Q: The target is protein NATD1 from Polypteridae, and the binder is an antibody Fv.

Target: MAQAAHINLLELSCPVKVEHDRKRRQFTVRLNGSHDHAVLLYEYIGKKMVDLQHTEVPDAYRGRGIAKHLAKAAMDFVVEEDLKAHLTCWYIQKFVKENPQPQYLERILH

Starting design: VH: QVQLVQSGAEVKKPGSSVKVSCKASGGSSSLYYISWVRQAPGQGLEWMGRILITYDYANYAQKFQGRVTITADKSTSTAYMELSSLRSEDTAVYYCARSPLGGPNPLKPFDYWGQGTLVTVSS VL: DIQMTQSPSSVSASVGDRVTITCRASQGIFSFLAWYQQTPGKAPKLLIYAASKLASGVPSRFSGSGSGTDFTLTISSLQPEDFATYYCQQSLSLPFTFGPGTKVDIK

In silico complex, binder last:
């Protein structure tokens, strides 16, 4: 992978940190500028089933790997919590296709 | 073309229950929620709850928890909303509305609405 | 619960006028905001989703903007069919909540 995304992350005051708000069913990354956040939303669609619904990264912060960090956190959560996942969000579908880990693939609802 | 068709108007006495149906037709394969939204005369819109028919998974607004039950019949693509212990302030038009489970509208807008069912609660 | 407010509560306008309606959320909702149009005696109709995206079949005279807590619906040149009540709605968290509505009346 090219170094361009690396340079952008170094210019931020801190590394990308994904926070998981289980109450609001959100994964978030706080961006410099105090009001800027990237988000991945999910909802439960059953006791052990979630729908990974939407990823939103502000335009100014695109191309820096933020969506990839969100998708990975979401899929790791699905594995760690022994869930099944429906993938509504196109980016997470892309992420799994590009990172076809067996532990992820076995959890995906079709 | 997706169409949501609701059951007809009802007149109810205080303390009774009402059950309104919402039959979805015309759509084919996508998963979606059916939500129930009510509108009292001259008032705004109030979300009551929803159901994901395929997985029989419902969520309720806390205001209605304990009084509303939302169910579905998967074989007929029909959702039902039952509101119990009716009072005069429950007089309203009750709408069902679809929100997609993803797709081009991932932020869960209500893209199709039923025609509404007037429920009048009077002594 | 996320409270939604709207301003103005009503506006009188003529065909051809530019109409602007604002919506405010009690806490940040990112871009999880929709706008609906409701004519008397009919069900609401989706106009805008994701704060700024036009729903299918909606004329381009409608536009939406904003993120976070402050949002705007604009009708660039009011048409006779646009006299209706307009509601905003947050879709970030349950319970979903609507603004109180803005009635656009003929002057």
């Amino acid at each position: 992978m090219a170094q361009a995304a690396h340079i952008n992350l170094l210019e931020l005051s801190c590394p990308v940190k994904v926070e998981h708000d289980r109450k609001r069913r959100q994964f978030t990354v706080r961006l410099n500028g105090s009001h800027d956040h990237a988000v991945l939303l999910y909802e439960y669609i059953g006791k052990k089933m979630v729908d990974l619904q939407h990823t939103e990264v502000p335009d100014a912060y695109r191309g820096r790997g933020i969506a990839k960090h969100l998708a990975k956190a979401a899929m790791d959560f699905v594995v760690e919590e022994d869930l099944k996942a429906h993938l509504t969000c196109w980016y997470i579908q892309k992420f799994v296709k590009e990172n076809p880990q067996p532990q992820y693939l076995e959890r995906i609802l079709h | 073309q997706v169409q949501l068709v609701q059951s007809g108007a009802e007149v109810k006495k205080p303390g009774s229950s009402v059950k309104v149906s919402c039959k979805a037709s015309g759509g084919s394969s996508s998963l979606y929620y059916i939500s129930w939204v009510r509108q009292a005369p001259g008032q705004g819109l109030e979300w009551m709850g929803r159901i994901l028919i395929t997985y029989d998974y419902a969520n309720y607004a806390q205001k209605f928890q304990g009084r509303v039950t939302i169910t579905a019949d998967k074989s007929t693509s029909t959702a039902y909303m039952e509101l119990s212990s009716l009072r005069s302030e429950d007089t309203a038009v009750y709408y069902c509305a679809r929100s997609p489970l993803g797709g081009p509208n991932p932020l869960k807008p209500f893209d199709y609405w039923g025609q509404g069912t007037l429920v009048t609660v009077s002594s | 619960d996320i409270q939604m407010t709207q301003s103005p509560s009503s506006v009188s306008a003529s065909v051809g006028d530019r109409v602007t309606i604002t919506c405010r959320a009690s806490q940040g909702i990112f871009s999880f905001l929709a706008w609906y149009q409701q004519t008397p005696g009919k069900a609401p109709k989706l106009l805008i989703y994701a704060a700024s995206k036009l729903a299918s079949g909606v004329p381009s005279r409608f536009s939406g903007s904003g993120s976070g807590t402050d949002f705007t619906l604009t009708i660039s040149s009011l048409q006779p069919e646009d006299f209706a009540t307009y509601y905003c709605q947050q879709s970030l968290s349950l319970p979903f909540t609507f603004g109180p509505g803005t009635k656009v009346d003929i002057k």

How does the starting design sit?

A: However plausible they seem, these structures and binding effects are computed, not measured. Numbering is sequential along each chain.

Heavy-chain L52, Y55 and Y57 gather around target I45, while heavy-chain R50 forms a salt bridge with target E43. CDR-H3 reaches target D51, H54 and T88. Light-chain F30, F32 and L92 together cover target H37, V39, L41 and H54. Most of this target surface is made of strands.

Q: The first step pairs heavy-chain L107I with light-chain S31E. What happens?

A: The leucine rests against target H54, and the serine hydrogen-bonds to target E56. Replacing them gives a predicted loss, so the starting design remains the reference. No reliable pose emerges, though a glutamate beside E56 could be repelled.

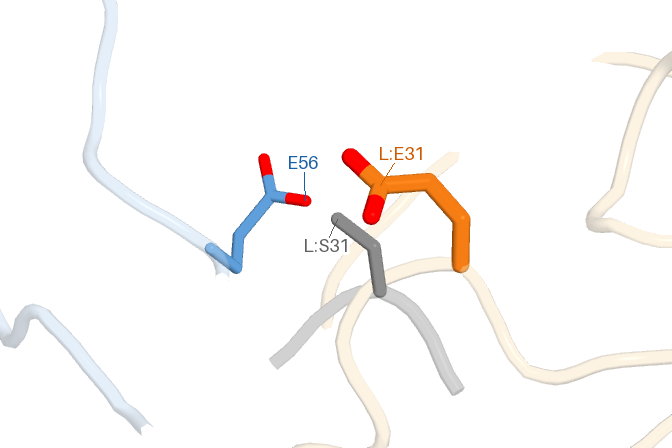
Light-chain S31E is shown near target E56, with the old side chain gray, the new one orange and the target blue. Dashes in these pictures mark polar contacts in a single prediction; the text counts only contacts that most of the models share.

Q: What about heavy-chain L31F and L52V?

A: Heavy-chain L31 touches target H86, and heavy-chain L52 touches target I45. The pair brings a predicted gain and becomes the reference. Valine keeps the I45 contact, while phenylalanine finds no steady partner. Heavy-chain Y33 gains a hydrogen bond to target Q53, and heavy-chain L101 reaches target I45. The benefit may come from these neighbours settling, with neither mutation separable as its cause.

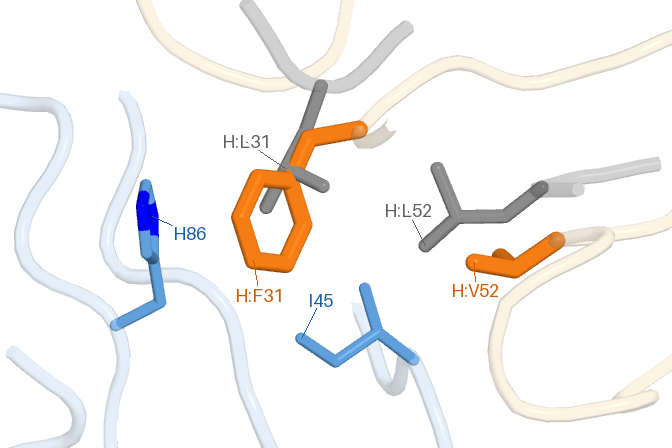
Heavy-chain L52V and L31F appear with target I45 and H86.

Q: And heavy-chain V52N with light-chain F32Y?

A: The valine meets target I45, and the phenylalanine covers target L41 and H54. This step is predicted to destabilize the complex greatly and is dropped. The pose is uncertain, but both mutations put polar groups beside hydrophobic side chains, where shedding water may be costly.

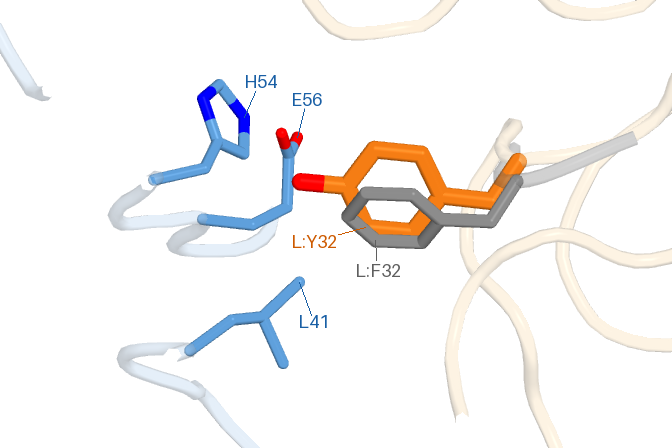
Light-chain F32Y is drawn with target L41, H54 and E56.

Q: How do heavy-chain Y55F and light-chain F30Y fare?

A: The tyrosine lies against target I45 and M49, the phenylalanine against target H37 and V39. Predicted binding is essentially unchanged, and the reference stays. Heavy-chain F55 keeps both contacts, suggesting that the hydroxyl is dispensable there. Light-chain Y30 trades target H37 for E56, and heavy-chain Y33 loses its bond to target Q53.

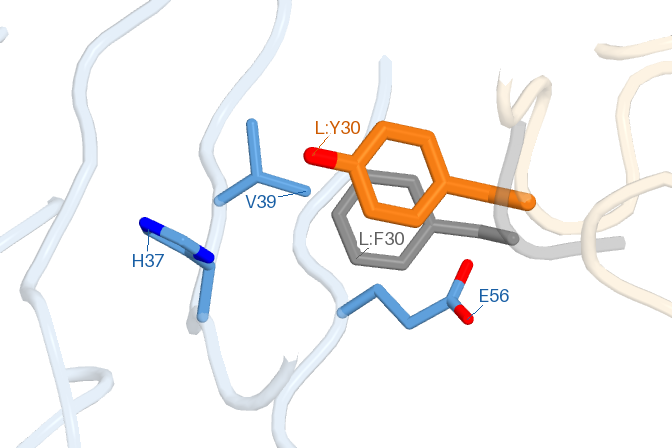
Light-chain F30Y appears beside target H37, V39 and E56.

Q: What follows from heavy-chain R50A and Y57V?

A: The arginine pairs with target E43, and the tyrosine lies along target Y44 through K47. A large predicted loss rules the pair out. The binder cannot be placed confidently, but removing both a charge partner and a broad ring plausibly costs support.

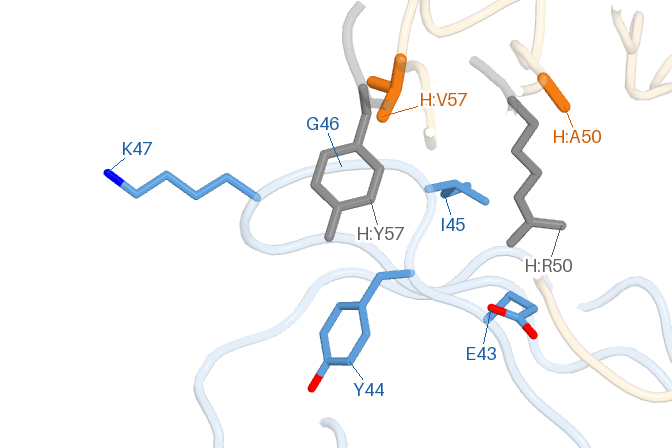
Heavy-chain Y57V and R50A are shown with target E43 through K47.

Q: Suppose the mutations are heavy-chain Y57D and N59Q?

A: The tyrosine spans that same stretch, and the asparagine grazes target Y44. The predicted loss is large, and neither is kept. With no dependable pose, the reason is a guess: a short, charged aspartate may replace the ring poorly, especially near target E43.

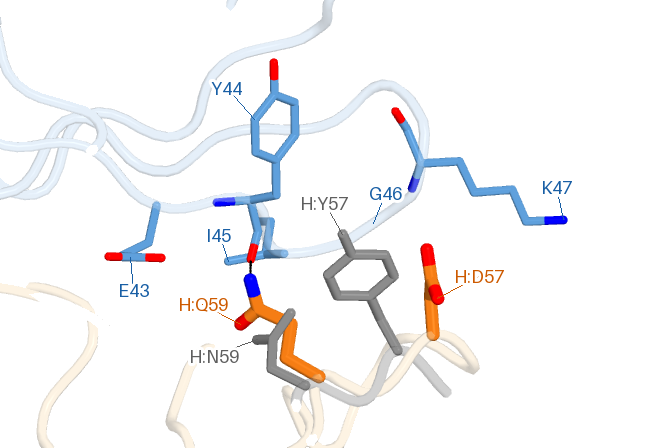
Heavy-chain Y57D and N59Q appear alongside target E43 through K47.

Q: What do heavy-chain Y55R and G102D do?

A: The tyrosine contacts target I45 and M49, while the glycine brushes target D51 and T88. The mutations are predicted to destabilize the complex severely, leaving the reference in place. The new contacts are unresolved. Arginine may suit the hydrophobic patch poorly, and aspartate may repel target D51.

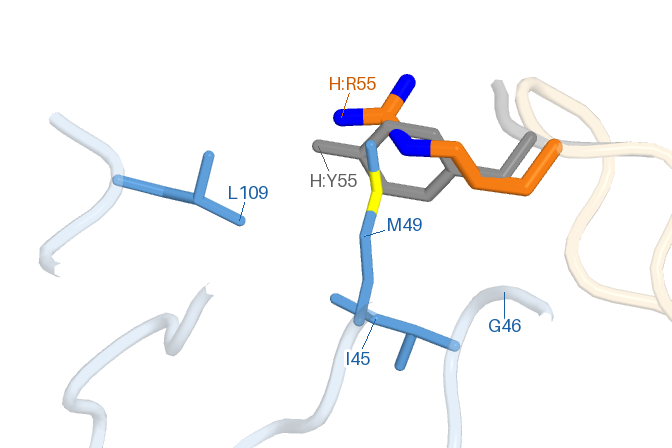
Heavy-chain Y55R is drawn with target I45, G46, M49 and L109.

Q: And heavy-chain L101Q alone?

A: The leucine sits against target I45 and D51. Glutamine yields a predicted gain and joins the reference. It holds no steady contact itself, but heavy-chain F31 now meets target I45 and D51, and heavy-chain Y33 hydrogen-bonds to that aspartate. Removing leucine probably makes room for these rings and gives the carboxylate a polar partner.

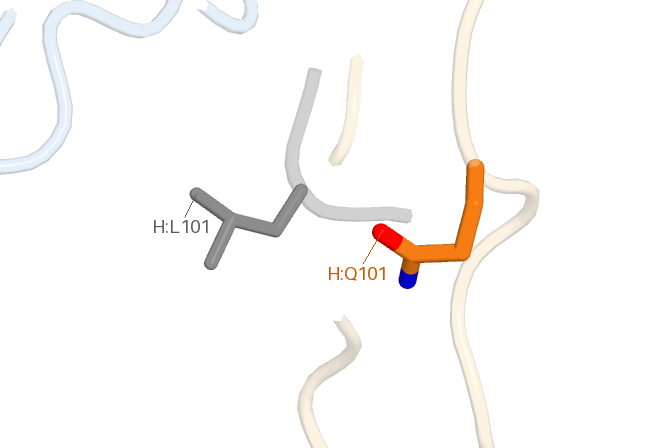
Heavy-chain L101Q is shown with the old binder laid onto the new pose.

Q: How about light-chain S31N and F32Y?

A: The serine skims target E56, and the phenylalanine covers target V39, L41 and H54. The result is a predicted loss, so both are set aside. Asparagine has no lasting contact. Tyrosine hydrogen-bonds to target H54 and touches E56 but leaves V39 and L41, while light-chain F30 moves from target H37 to E56. The new bond may not repay the lost hydrophobic cover.

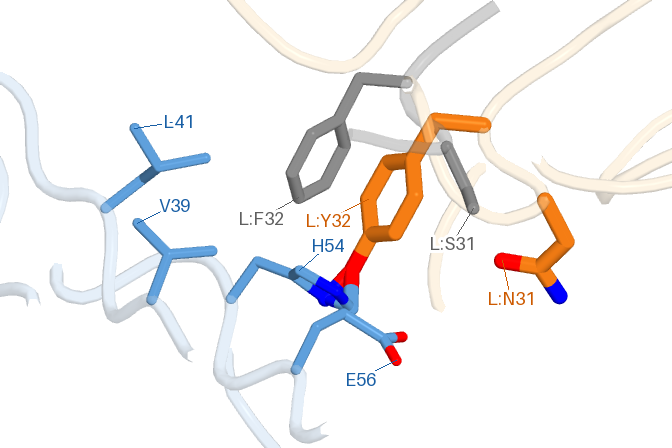
Light-chain F32Y and S31N appear with target V39, L41, H54 and E56.

Q: What comes of heavy-chain F31T and L107T?

A: Here the phenylalanine touches target I45, D51 and H86, and the leucine touches target Q53. A large predicted loss follows, and the reference stands. Neither threonine engages steadily, and the pose shifts. Both may be too short to reach the target.

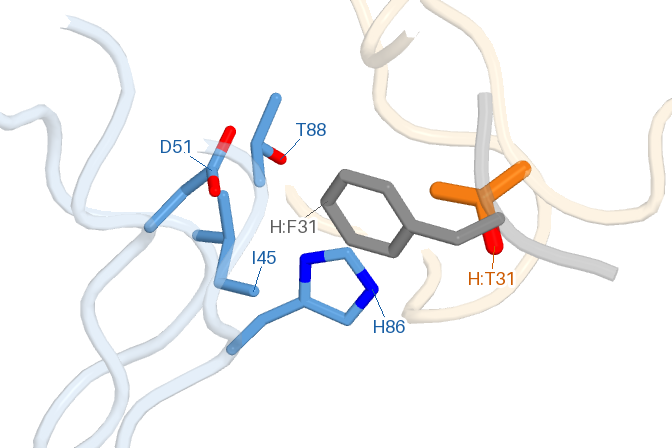
Heavy-chain F31T is shown near target I45, D51, H86 and T88.

Q: What about heavy-chain G103V with light-chain F30L?

A: The glycine lightly touches target T88 and W90, and the phenylalanine rests on target H37 and V39. This step is predicted to stabilize the complex, and both mutations carry forward. Leucine preserves the ring's contacts. Valine has no steady partner, but neighbouring heavy-chain P104 now meets target Q53, H54 and T88. Valine may restrict the loop usefully, although its share is not isolated.

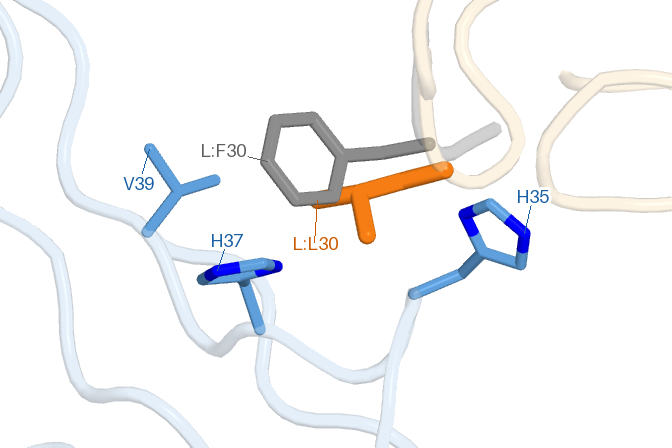
Light-chain F30L appears beside target H35, H37 and V39.

Q: And heavy-chain L107K with P109L?

A: The leucine leans on target H54, while the proline has no consistent contact. The pair is discarded after a predicted loss. Lysine forms a salt bridge with target E56, and the new leucine stays unengaged. Heavy-chain P104 loses target Q53 and H54, and heavy-chain P106 swaps target L41 for H54. The loop's rearrangement may outweigh the salt bridge.

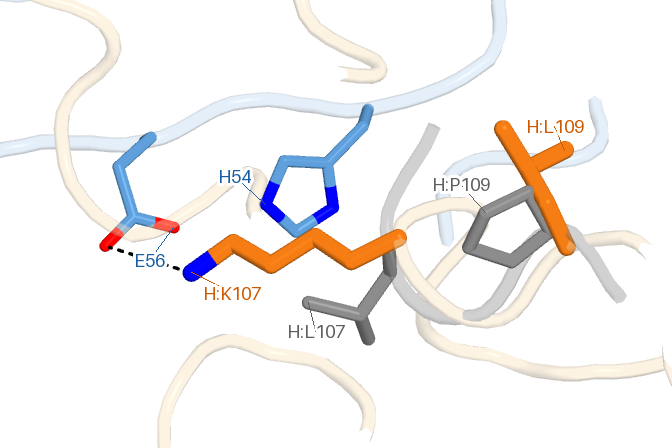
Heavy-chain L107K and P109L are drawn with target H54 and E56.

Q: How do heavy-chain V103G and N105S turn out?

A: The valine has no firm target contact, and the asparagine just reaches target Q53. They give way at a predicted loss, so the reference keeps both. Glycine grazes target T88, serine holds nothing steadily, and heavy-chain P104 loses target Q53, H54 and T88. That fits valine shaping the loop, though serine could contribute.

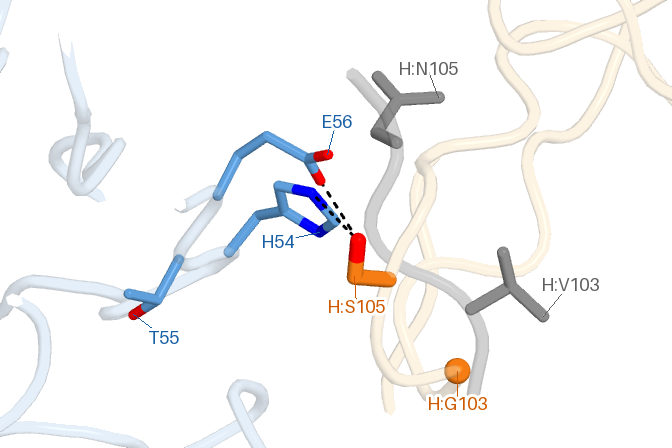
Heavy-chain N105S and V103G appear near target H54, T55 and E56, with the old binder laid onto the new pose.

Q: What does heavy-chain Y33I do by itself?

A: The tyrosine touches target I45 and hydrogen-bonds to target D51 and Q53. Isoleucine is predicted to destabilize the complex greatly and is rejected. It makes no stable contact, heavy-chain F31 loses target D51, and heavy-chain P104 loses target Q53 and H54. Tyrosine's reach and hydroxyl probably help organize this region.

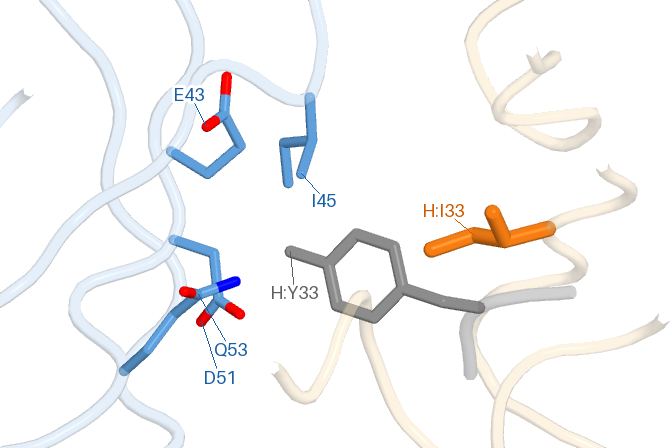
Heavy-chain Y33I is shown with target E43, I45, D51 and Q53.

Q: And heavy-chain F31N plus P104S?

A: The phenylalanine contacts target I45, D51 and H86, the proline target Q53, H54 and T88. The predicted loss is large, and the reference holds. Neither replacement keeps a steady contact, and heavy-chain Y33 and V52 both leave target I45. New contacts elsewhere, including light-chain T69 with target H35, apparently cannot make up for the lost packing.

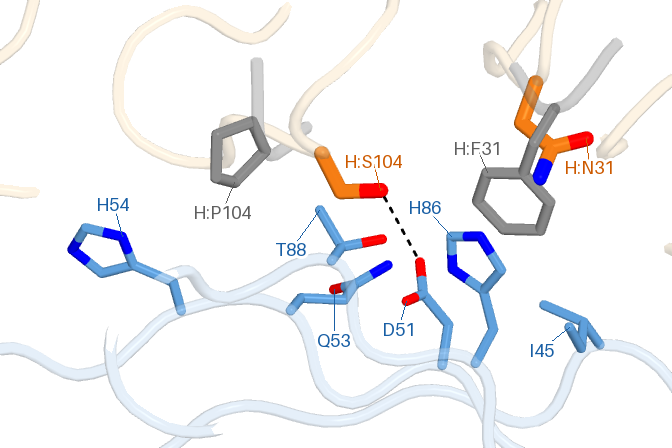
Heavy-chain P104S and F31N appear with target I45, D51, Q53, H54, H86 and T88.

Q: What happens with heavy-chain Y33L and light-chain F32Y?

A: The tyrosine engages target I45, D51 and Q53, and the phenylalanine covers target V39, L41, H54 and E56. This step brings a large predicted loss and is not retained. No trustworthy pose results, but leucine, like isoleucine, cannot supply tyrosine's hydrogen bonds, which may explain part of it.

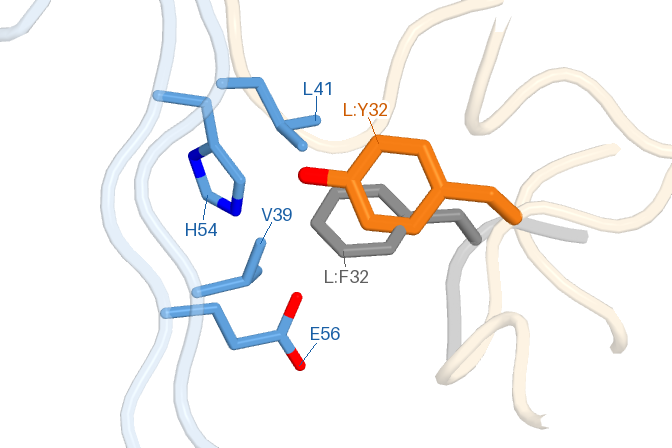
Light-chain F32Y is drawn beside target V39, L41, H54 and E56.

Q: How about heavy-chain P104H with light-chain S93Y?

A: The proline sits against target Q53, H54 and T88, while the serine only brushes target R24 and Q26. A predicted gain makes this the reference. Tyrosine lies against both R24 and Q26, whereas histidine has no steady partner. Heavy-chain N59, V103 and P106 gain target E43, W90 and H54, respectively. Heavy-chain Y33 loses target I45, and light-chain L30 and L92 lose target V39 and L41. The added ring may help, as may the resettled CDR-H3.

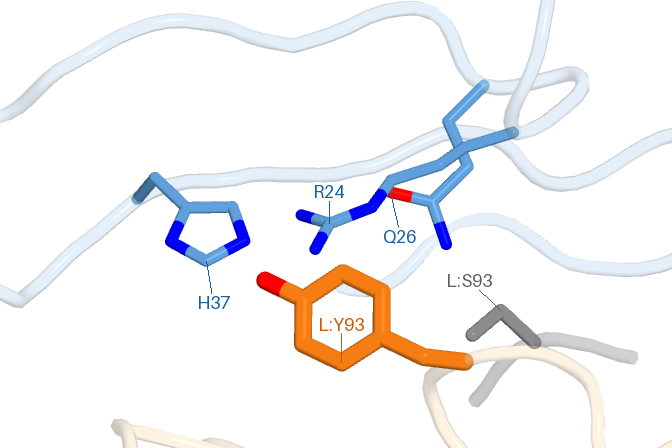
Light-chain S93Y appears with target R24, Q26 and H37.

Q: What about heavy-chain L107K with light-chain Y93S?

A: The leucine touches target H54, and the tyrosine touches target R24 and Q26. Together the mutations are predicted to destabilize the complex greatly, and neither is adopted. Lysine again pairs with target E56, and serine hydrogen-bonds to target Q26. Some light-chain contacts appear, but light-chain F32 loses target V39 and E56, and heavy-chain N59 loses target E43. The polar links seem a poor exchange for the packing they replace.

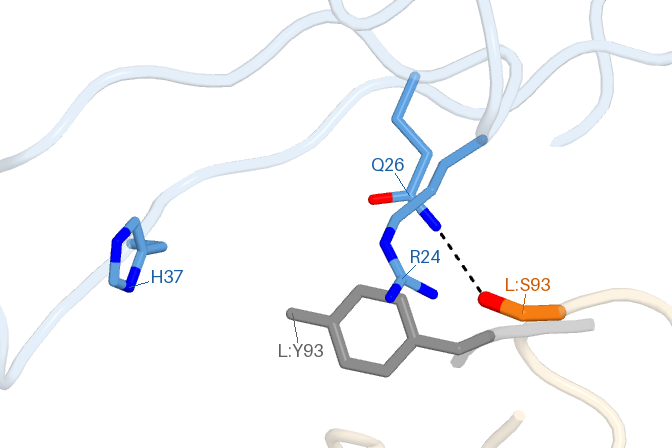
Light-chain Y93S is shown near target R24, Q26 and H37.

Q: Which design comes out best?

A: It carries heavy-chain L31F, L52V, L101Q, G103V and P104H, with light-chain F30L and S93Y. It shows a large predicted gain over the start, with a confidently modelled interface.

Final design: VH: QVQLVQSGAEVKKPGSSVKVSCKASGGSSSFYYISWVRQAPGQGLEWMGRIVITYDYANYAQKFQGRVTITADKSTSTAYMELSSLRSEDTAVYYCARSPQGVHNPLKPFDYWGQGTLVTVSS VL: DIQMTQSPSSVSASVGDRVTITCRASQGILSFLAWYQQTPGKAPKLLIYAASKLASGVPSRFSGSGSGTDFTLTISSLQPEDFATYYCQQSLYLPFTFGPGTKVDIK

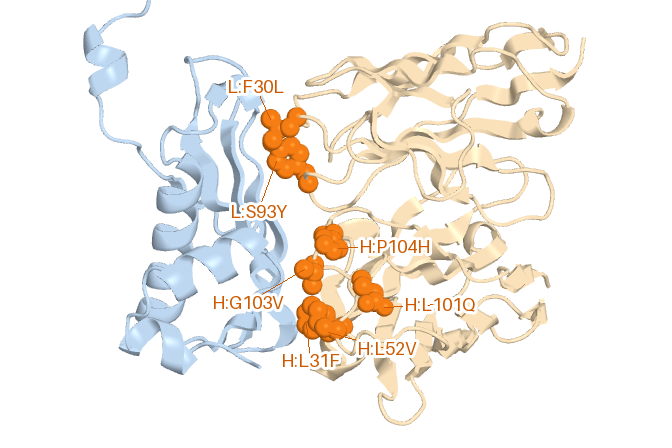
The whole final complex shows the target in pale blue, the binder in pale orange and the side chains that differ from the start as orange spheres.

Q: What does this target want from a binder?

A: The predictions favor nonpolar cover around target I45, supplied by heavy-chain F31, V52, Y55 and Y57, with phenylalanine apparently tolerated at heavy-chain 55. The clearest evidence comes from single mutations: heavy-chain 33 favors tyrosine, which hydrogen-bonds to target D51 and Q53, and heavy-chain 101 favors glutamine over leucine.

Paired mutations point, less certainly, to keeping heavy-chain R50 opposite target E43, heavy-chain L107 against target H54, and light-chain F32 over target V39 and L41. They also favor valine at heavy-chain 103, leucine at light-chain 30, and tyrosine at light-chain 93 beside target R24 and Q26.

The predictions disfavor small polar or charged replacements at the main hydrophobic contacts, even when a new salt bridge forms. Light-chain F32Y is also worth avoiding: although never isolated, it accompanies a predicted loss every time it appears.